# A helical minibinder and its target, swap by swap

We start with a 75-residue minibinder that rests its second and third helices against a glutamine amidotransferase domain-containing protein from a Marinimicrobia bacterium.

Here is the starting design: ILAQLRALLDEVERMSAEAAAAGNDGDPDDNAEEVLEIRRTFQYIQKLDPNSGEFAELVGIFRKLAARRIRRILQ

And here is the target: MKIGIISCGPGLKEVVKDYGHSSEWIPAIISHKDVEFSVVKVYNYEEVDFESADAWIITGSKYSVYEDIAWIHCLEKFVKELISRKKYILGICFGHQLLAKCLGGVVKKNPKGWELGSYNISLTNNGVKSKLFYDFLDSDIAYESHQDVVLKLPNDSLELAYTDKGNQSFSYLERIYGVQFHPEFSYDVTRRLMDIRLKNGVKIDNNELLQADNACNILNNFIDIVKEGVLNE

Folding the sequences together gives this model.
Amino acid sequence: MKIGIISCGPGLKEVVKDYGHSSEWIPAIISHKDVEFSVVKVYNYEEVDFESADAWIITGSKYSVYEDIAWIHCLEKFVKELISRKKYILGICFGHQLLAKCLGGVVKKNPKGWELGSYNISLTNNGVKSKLFYDFLDSDIAYESHQDVVLKLPNDSLELAYTDKGNQSFSYLERIYGVQFHPEFSYDVTRRLMDIRLKNGVKIDNNELLQADNACNILNNFIDIVKEGVLNE
Amino acid sequence: ILAQLRALLDEVERMSAEAAAAGNDGDPDDNAEEVLEIRRTFQYIQKLDPNSGEFAELVGIFRKLAARRIRRILQ
């Protein structure tokens, strides 16, 4: 089975130097041995073969989905084409917000401020029933680094998770999934990002960083969903 | 339209180089990245069907980016 990683940025140099890139972290967390990964750097205008993968994972980015940047507009077109081709898609952080925007949702800078560090993630009834959140307990800890939020979910989507600052996950047609938190982050990566952003003036209520034990399960659960879906097609 | 965009790109690059040489332009790395993105936008537009909706959309984005860069230099 082939998984395409849509990389939406080179990462922070300081983080990449010591910890690597999210396009490396995602494959390392996925335990399935029969999965092949490819990486497409859309910020470099690399060409996409829509049929090269059964499913796609869209990474985070330092940019906002509503910026007038040409590669983001190109990416919106790629994602809409993937959706029309009934591909499975997981969006993480920026990717979550991009999927929501592509499907008619609204993304804005969150008036409630940043989520940065570790946060308890509440599940909706739909989240509890979703295979995406298998082995993810209500109020489990996940890592966050974002200031934008999906204010309005797409029509016909299901909210799966939330915090007191807003939406944390949705699904659309059991093929398109978004998570605002970072299942690919480690504790150490999250600590480094916190230190950088707090030094640069980001304000948060609590600087304590807790270990996220189950949030990485999102990545393996998405692969299970794709494998089941592809076998039934 | 492509000739007009090329002329605009040349103007953005010329003005950016002059501002950088004079020391009158903010963070040099951020400014270089912005100019590079404007250039990449033009290069991508050159690959598109001129009659396509995508061509029209990206032309609009290119003009906005170029205008914003010029305004920042002139401030």

The binder's helix 2 runs from a salt bridge with target Lys62 past target Tyr45, while helix 3 lies over target Ala70 and His73, flanked by salt bridges to target Asp68 and Lys77. Every structure here, and every gain, loss or tie, is computed rather than measured. We compare each mutant with the parent sequence, meaning the best design so far.

## 1. I61A

I61A likely makes the binder looser than the parent sequence. Binder Ile61, on helix 3, rests against target His73, and the mutant has no reliable placement. Alanine is probably too short to cover that ring.

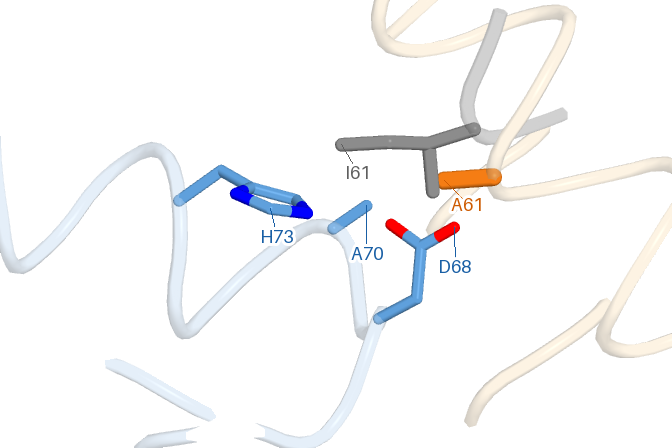
I61A near target Asp68, Ala70 and His73, with the old side chain gray, the new one orange and target residues blue. Only one of the repeated predictions is pictured each time, with dashes for its possible hydrogen bonds; the description keeps to bonds found in a majority of the models.

## 2. L58H

Basically, L58H pushes predicted binding downward. Binder Leu58 sits against target Ala70, and with histidine the pose becomes uncertain. A polar ring may be a poor partner for that nonpolar methyl group.

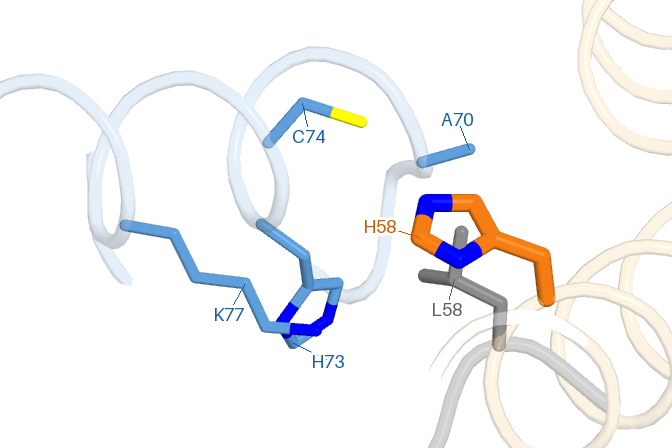
L58H beside target Ala70, His73, Cys74 and Lys77.

## 3. R40L/K64R

If we introduce R40L/K64R, binding is expected to improve. On binder helix 2, Leu40 gives up arginine's hydrogen bond to target Asn44 but still leans on target Tyr45. On helix 3, Arg64 preserves the salt bridge to target Asp68. This mutant alone cannot divide the credit, and both swaps carry forward.

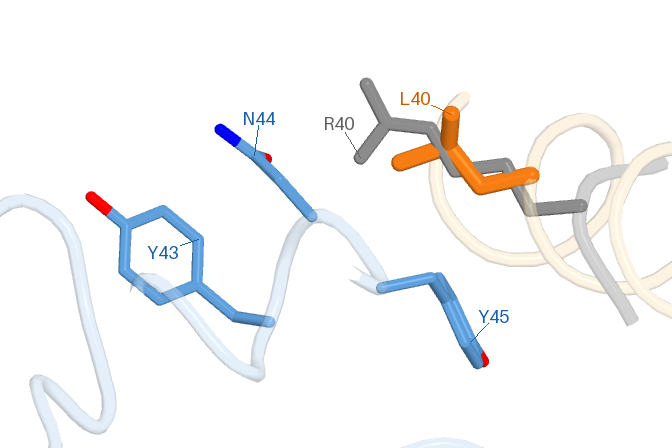
R40L beside target Tyr43, Asn44 and Tyr45.

## 4. E37H

E37H likely gives us a looser binder. Glu37, on binder helix 2, hydrogen-bonds to target Tyr45 and touches target Ile69. A rigid ring might crowd this spot, though we have no dependable structure of the mutant to check.

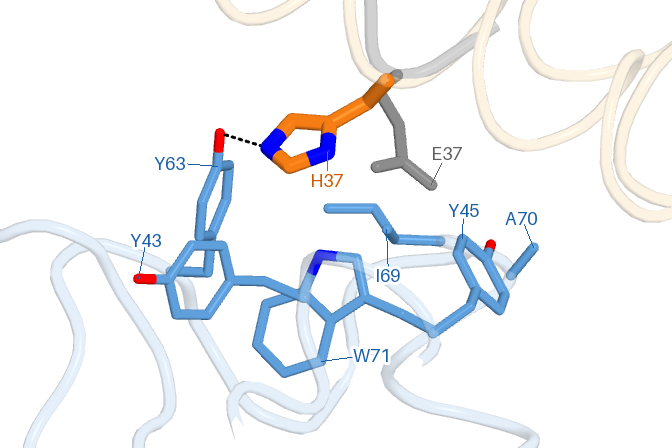
E37H among target Tyr43, Tyr45, Tyr63, Ile69, Ala70 and Trp71.

## 5. E33L/Y44M

E33L/Y44M pushes predicted binding sharply downward. In the parent sequence, Glu33 pairs with target Lys62, and Tyr44 lies against target Tyr45 and Cys74. The mutant's placement is unclear, and losing the charge, the aromatic ring or both could be responsible.

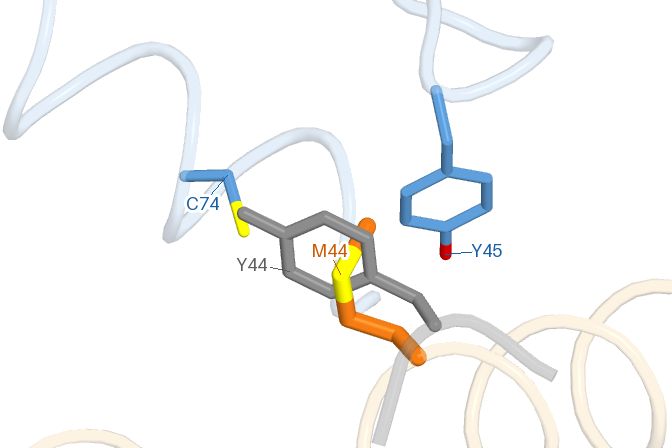
Y44M next to target Tyr45 and Cys74.

## 6. I61S

If I61S goes in, binding is expected to weaken greatly. Binder Ile61 now touches target Asp68, Ala70 and His73, whereas serine yields no trustworthy pose. A small, polar side chain presumably leaves that surface poorly covered.

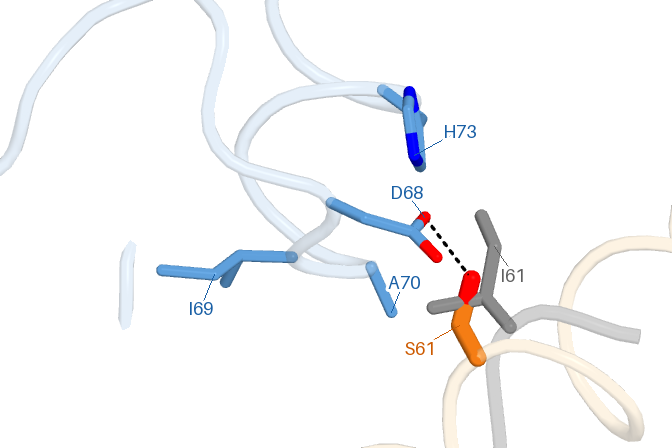
I61S with target Asp68, Ile69, Ala70 and His73.

## 7. D27N/R63Q

D27N/R63Q likely makes the binder neither tighter nor looser. Its Asp27 lies in a loop and its Arg63 on helix 3, and neither position holds a lasting target contact before or after. That probably explains the tie, and we keep the parent sequence.

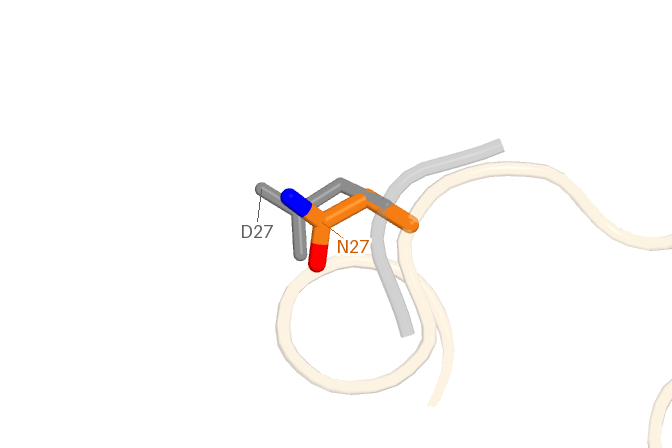
D27N, with no target residue near enough to draw.

## 8. T41M/L58Y

Basically, T41M/L58Y drives modelled binding far downward. Binder Thr41 hydrogen-bonds to target Tyr45 and touches target Ala70, while binder Leu58 covers target Ala70 and Cys74. Both replacements are larger, so crowding is plausible, but the pose is uncertain and we cannot blame either swap alone.

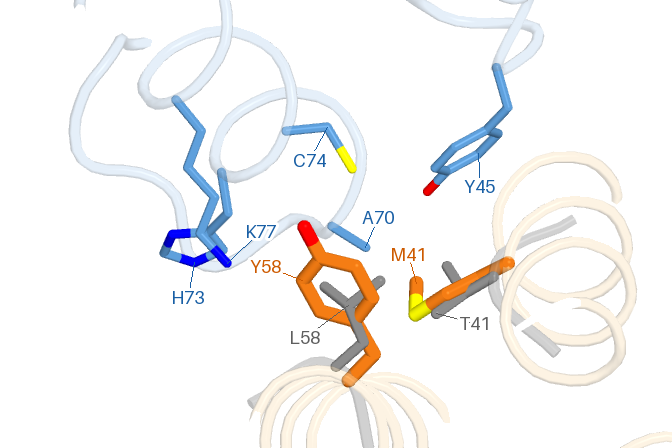
T41M/L58Y around target Tyr45, Ala70, His73, Cys74 and Lys77.

## 9. E54K/R64M

With E54K/R64M introduced, binding is predicted to weaken greatly. Binder Glu54 only grazes target Cys74 and Lys77, while binder Arg64 pairs with target Asp68. We cannot place the mutant reliably, but methionine cannot form that salt bridge, and the new lysine may repel target Lys77. Either could contribute.

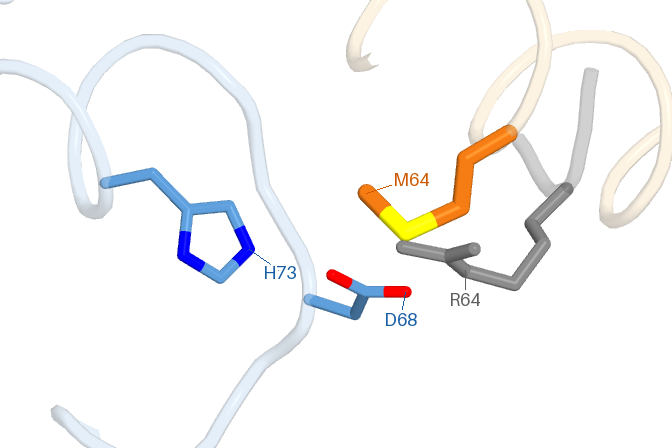
R64M near target Asp68 and His73.

## 10. L40F

L40F likely loosens the binder's hold. Its Leu40 rests on target Tyr45, and although aromatic rings can stack, phenylalanine gives no convincing pose. Perhaps this spot suits a pliable aliphatic chain better than a broad, flat ring.

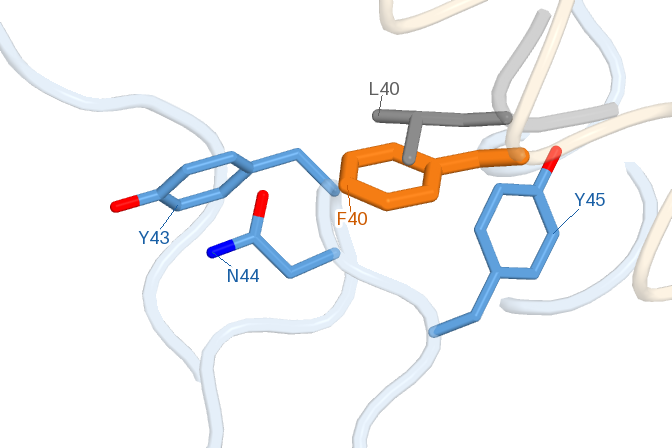
L40F alongside target Tyr43, Asn44 and Tyr45.

## 11. E37N

Basically, E37N pushes predicted binding strongly upward. Binder Asn37 gives up glutamate's hydrogen bond to target Tyr45 and only brushes target Tyr43, Ile69 and Trp71. Elsewhere, binder Asp30 gains a salt bridge to target Lys62, binder Glu33 meets target Pro10, and binder Leu40 reaches target Asn44, although binder Tyr44 leaves target Cys74. A compact, neutral side chain may let helix 2 settle in a way that glutamate and histidine do not. The swap carries forward.

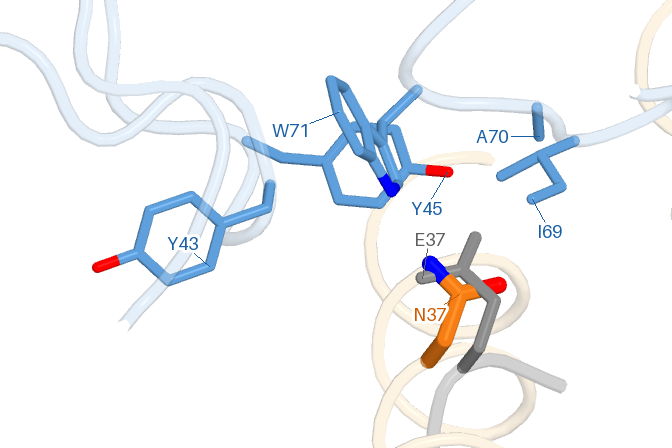
E37N among target Tyr43, Tyr45, Ile69, Ala70 and Trp71.

## 12. E33Q

If we introduce E33Q, predicted binding falls steeply. Binder Glu33 forms a salt bridge with target Lys62, hydrogen-bonds to target Tyr63 and touches target Pro10. Glutamine keeps only the proline contact. Since the two side chains are nearly the same size, the negative charge appears to be what matters.

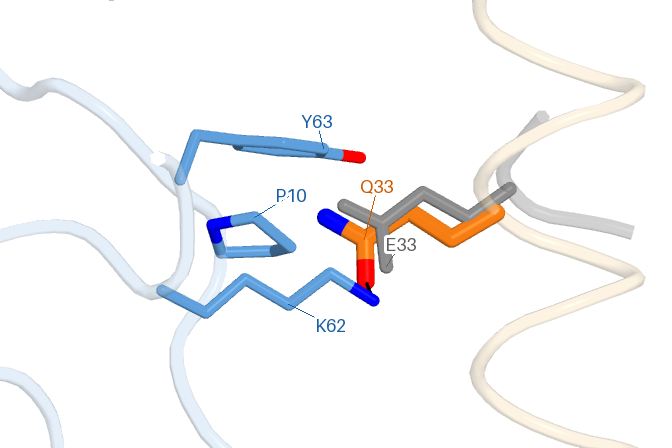
E33Q facing target Pro10, Lys62 and Tyr63.

## 13. L65A

L65A likely makes the binder tighter than the parent sequence. Leu65, on binder helix 3, touches target Ile69, while alanine makes no persistent contact. Meanwhile, binder Thr41 gains packing against target Tyr45. Trimming one helix may let its neighbour sit closer, though the contacts only hint at this. We carry the swap forward.

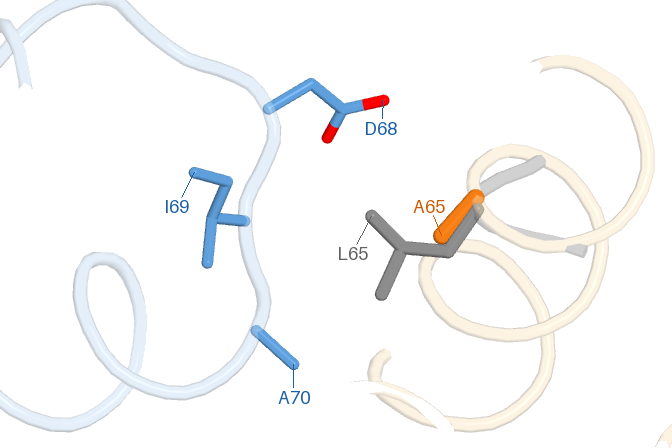
L65A near target Asp68, Ile69 and Ala70.

## 14. D29P/E57L

D29P/E57L pushes computed binding downward. Binder Asp29 pairs with target Lys13, while binder Glu57 pairs with target Lys77 and both touches and hydrogen-bonds to target His73. Neither replacement keeps a stable contact, and binder Asn37 loses a hydrogen bond it now makes to target Tyr63. Binder Glu54 picks up the bridge to target Lys77, apparently without making up the difference. We cannot say which swap costs more.

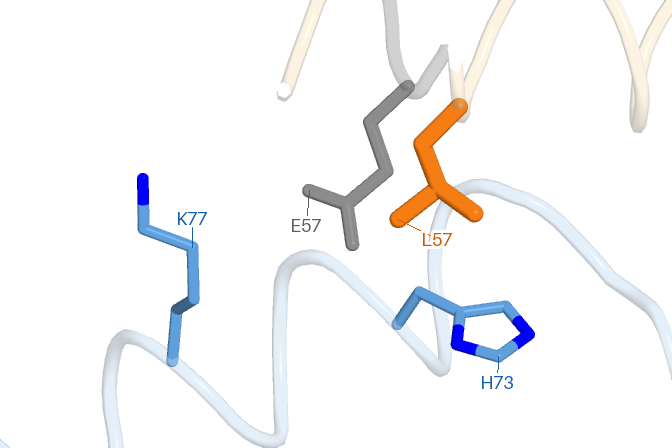
E57L beside target His73 and Lys77.

## 15. R64K

If R64K goes in, binding is expected to weaken. Binder Lys64 still pairs with target Asp68, but binder Arg68 loses its own bridge to that aspartate. Arginine's broad guanidinium group may support a geometry in which both residues reach it. This suggests that K64R contributed to the earlier gain from R40L/K64R.

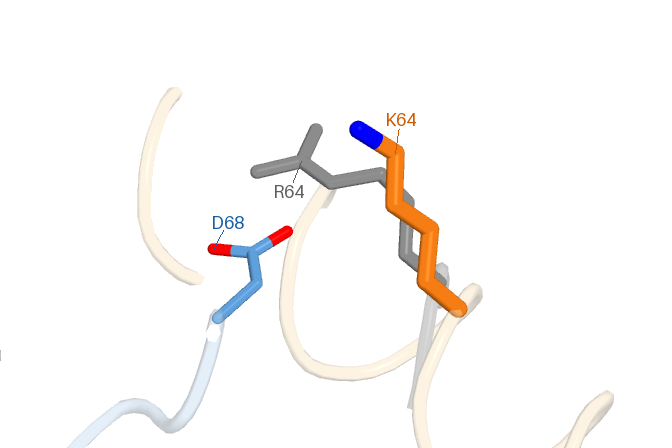
R64K opposite target Asp68.

## 16. L58N/I61N

L58N/I61N likely makes a far looser binder. In the parent sequence, Leu58 covers target His73 and Cys74, and Ile61 nestles against target Asp68, Ile69, Ala70 and His73. The mutant has no well-defined pose. Burying polar amides here is probably costly, which fits the earlier single swaps at both positions.

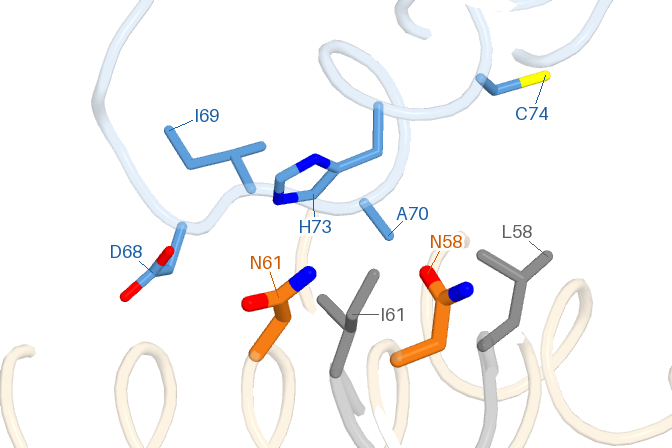
L58N/I61N over target Asp68, Ile69, Ala70, His73 and Cys74.

## What this target wants

The best design overall is mutant 13, which carries E37N/R40L/K64R/L65A. It is predicted to bind far better than the start, and its interface is modelled with confidence.

Here is its sequence: ILAQLRALLDEVERMSAEAAAAGNDGDPDDNAEEVLNIRLTFQYIQKLDPNSGEFAELVGIFRRAAARRIRRILQ

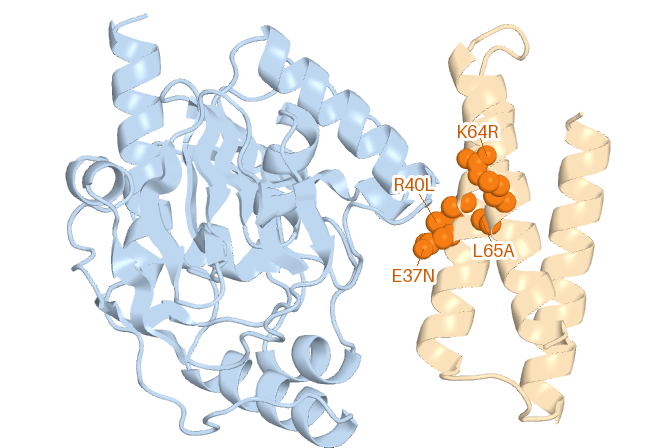
The final complex, with the target pale blue, the binder pale orange and side chains that differ from the start as orange spheres.

At the centre, the predictions favor medium-sized hydrophobic side chains, with binder Leu58 and Ile61 covering the target from Asp68 to Cys74. Beside them, binder Leu40, Thr41 and Tyr44 gather around target Tyr45, although Thr41 and Tyr44 are tested only in paired swaps.

Around that centre, the predictions favor complementary charges. The clearest cases are binder Glu33 against target Lys62, and binder Arg64, accompanied by Arg68, against target Asp68. Binder Asp29 and Glu57, facing target Lys13 and Lys77, have support only as a pair. Smaller side chains are favored at binder positions 37 and 65, where asparagine and alanine seem to help other residues make contact.

The predictions argue against neutralizing binder Glu33, shrinking Ile61, putting polar residues in the hydrophobic centre, or placing histidine at 37 or phenylalanine at 40. At binder position 64, they favor arginine even over the equally charged lysine.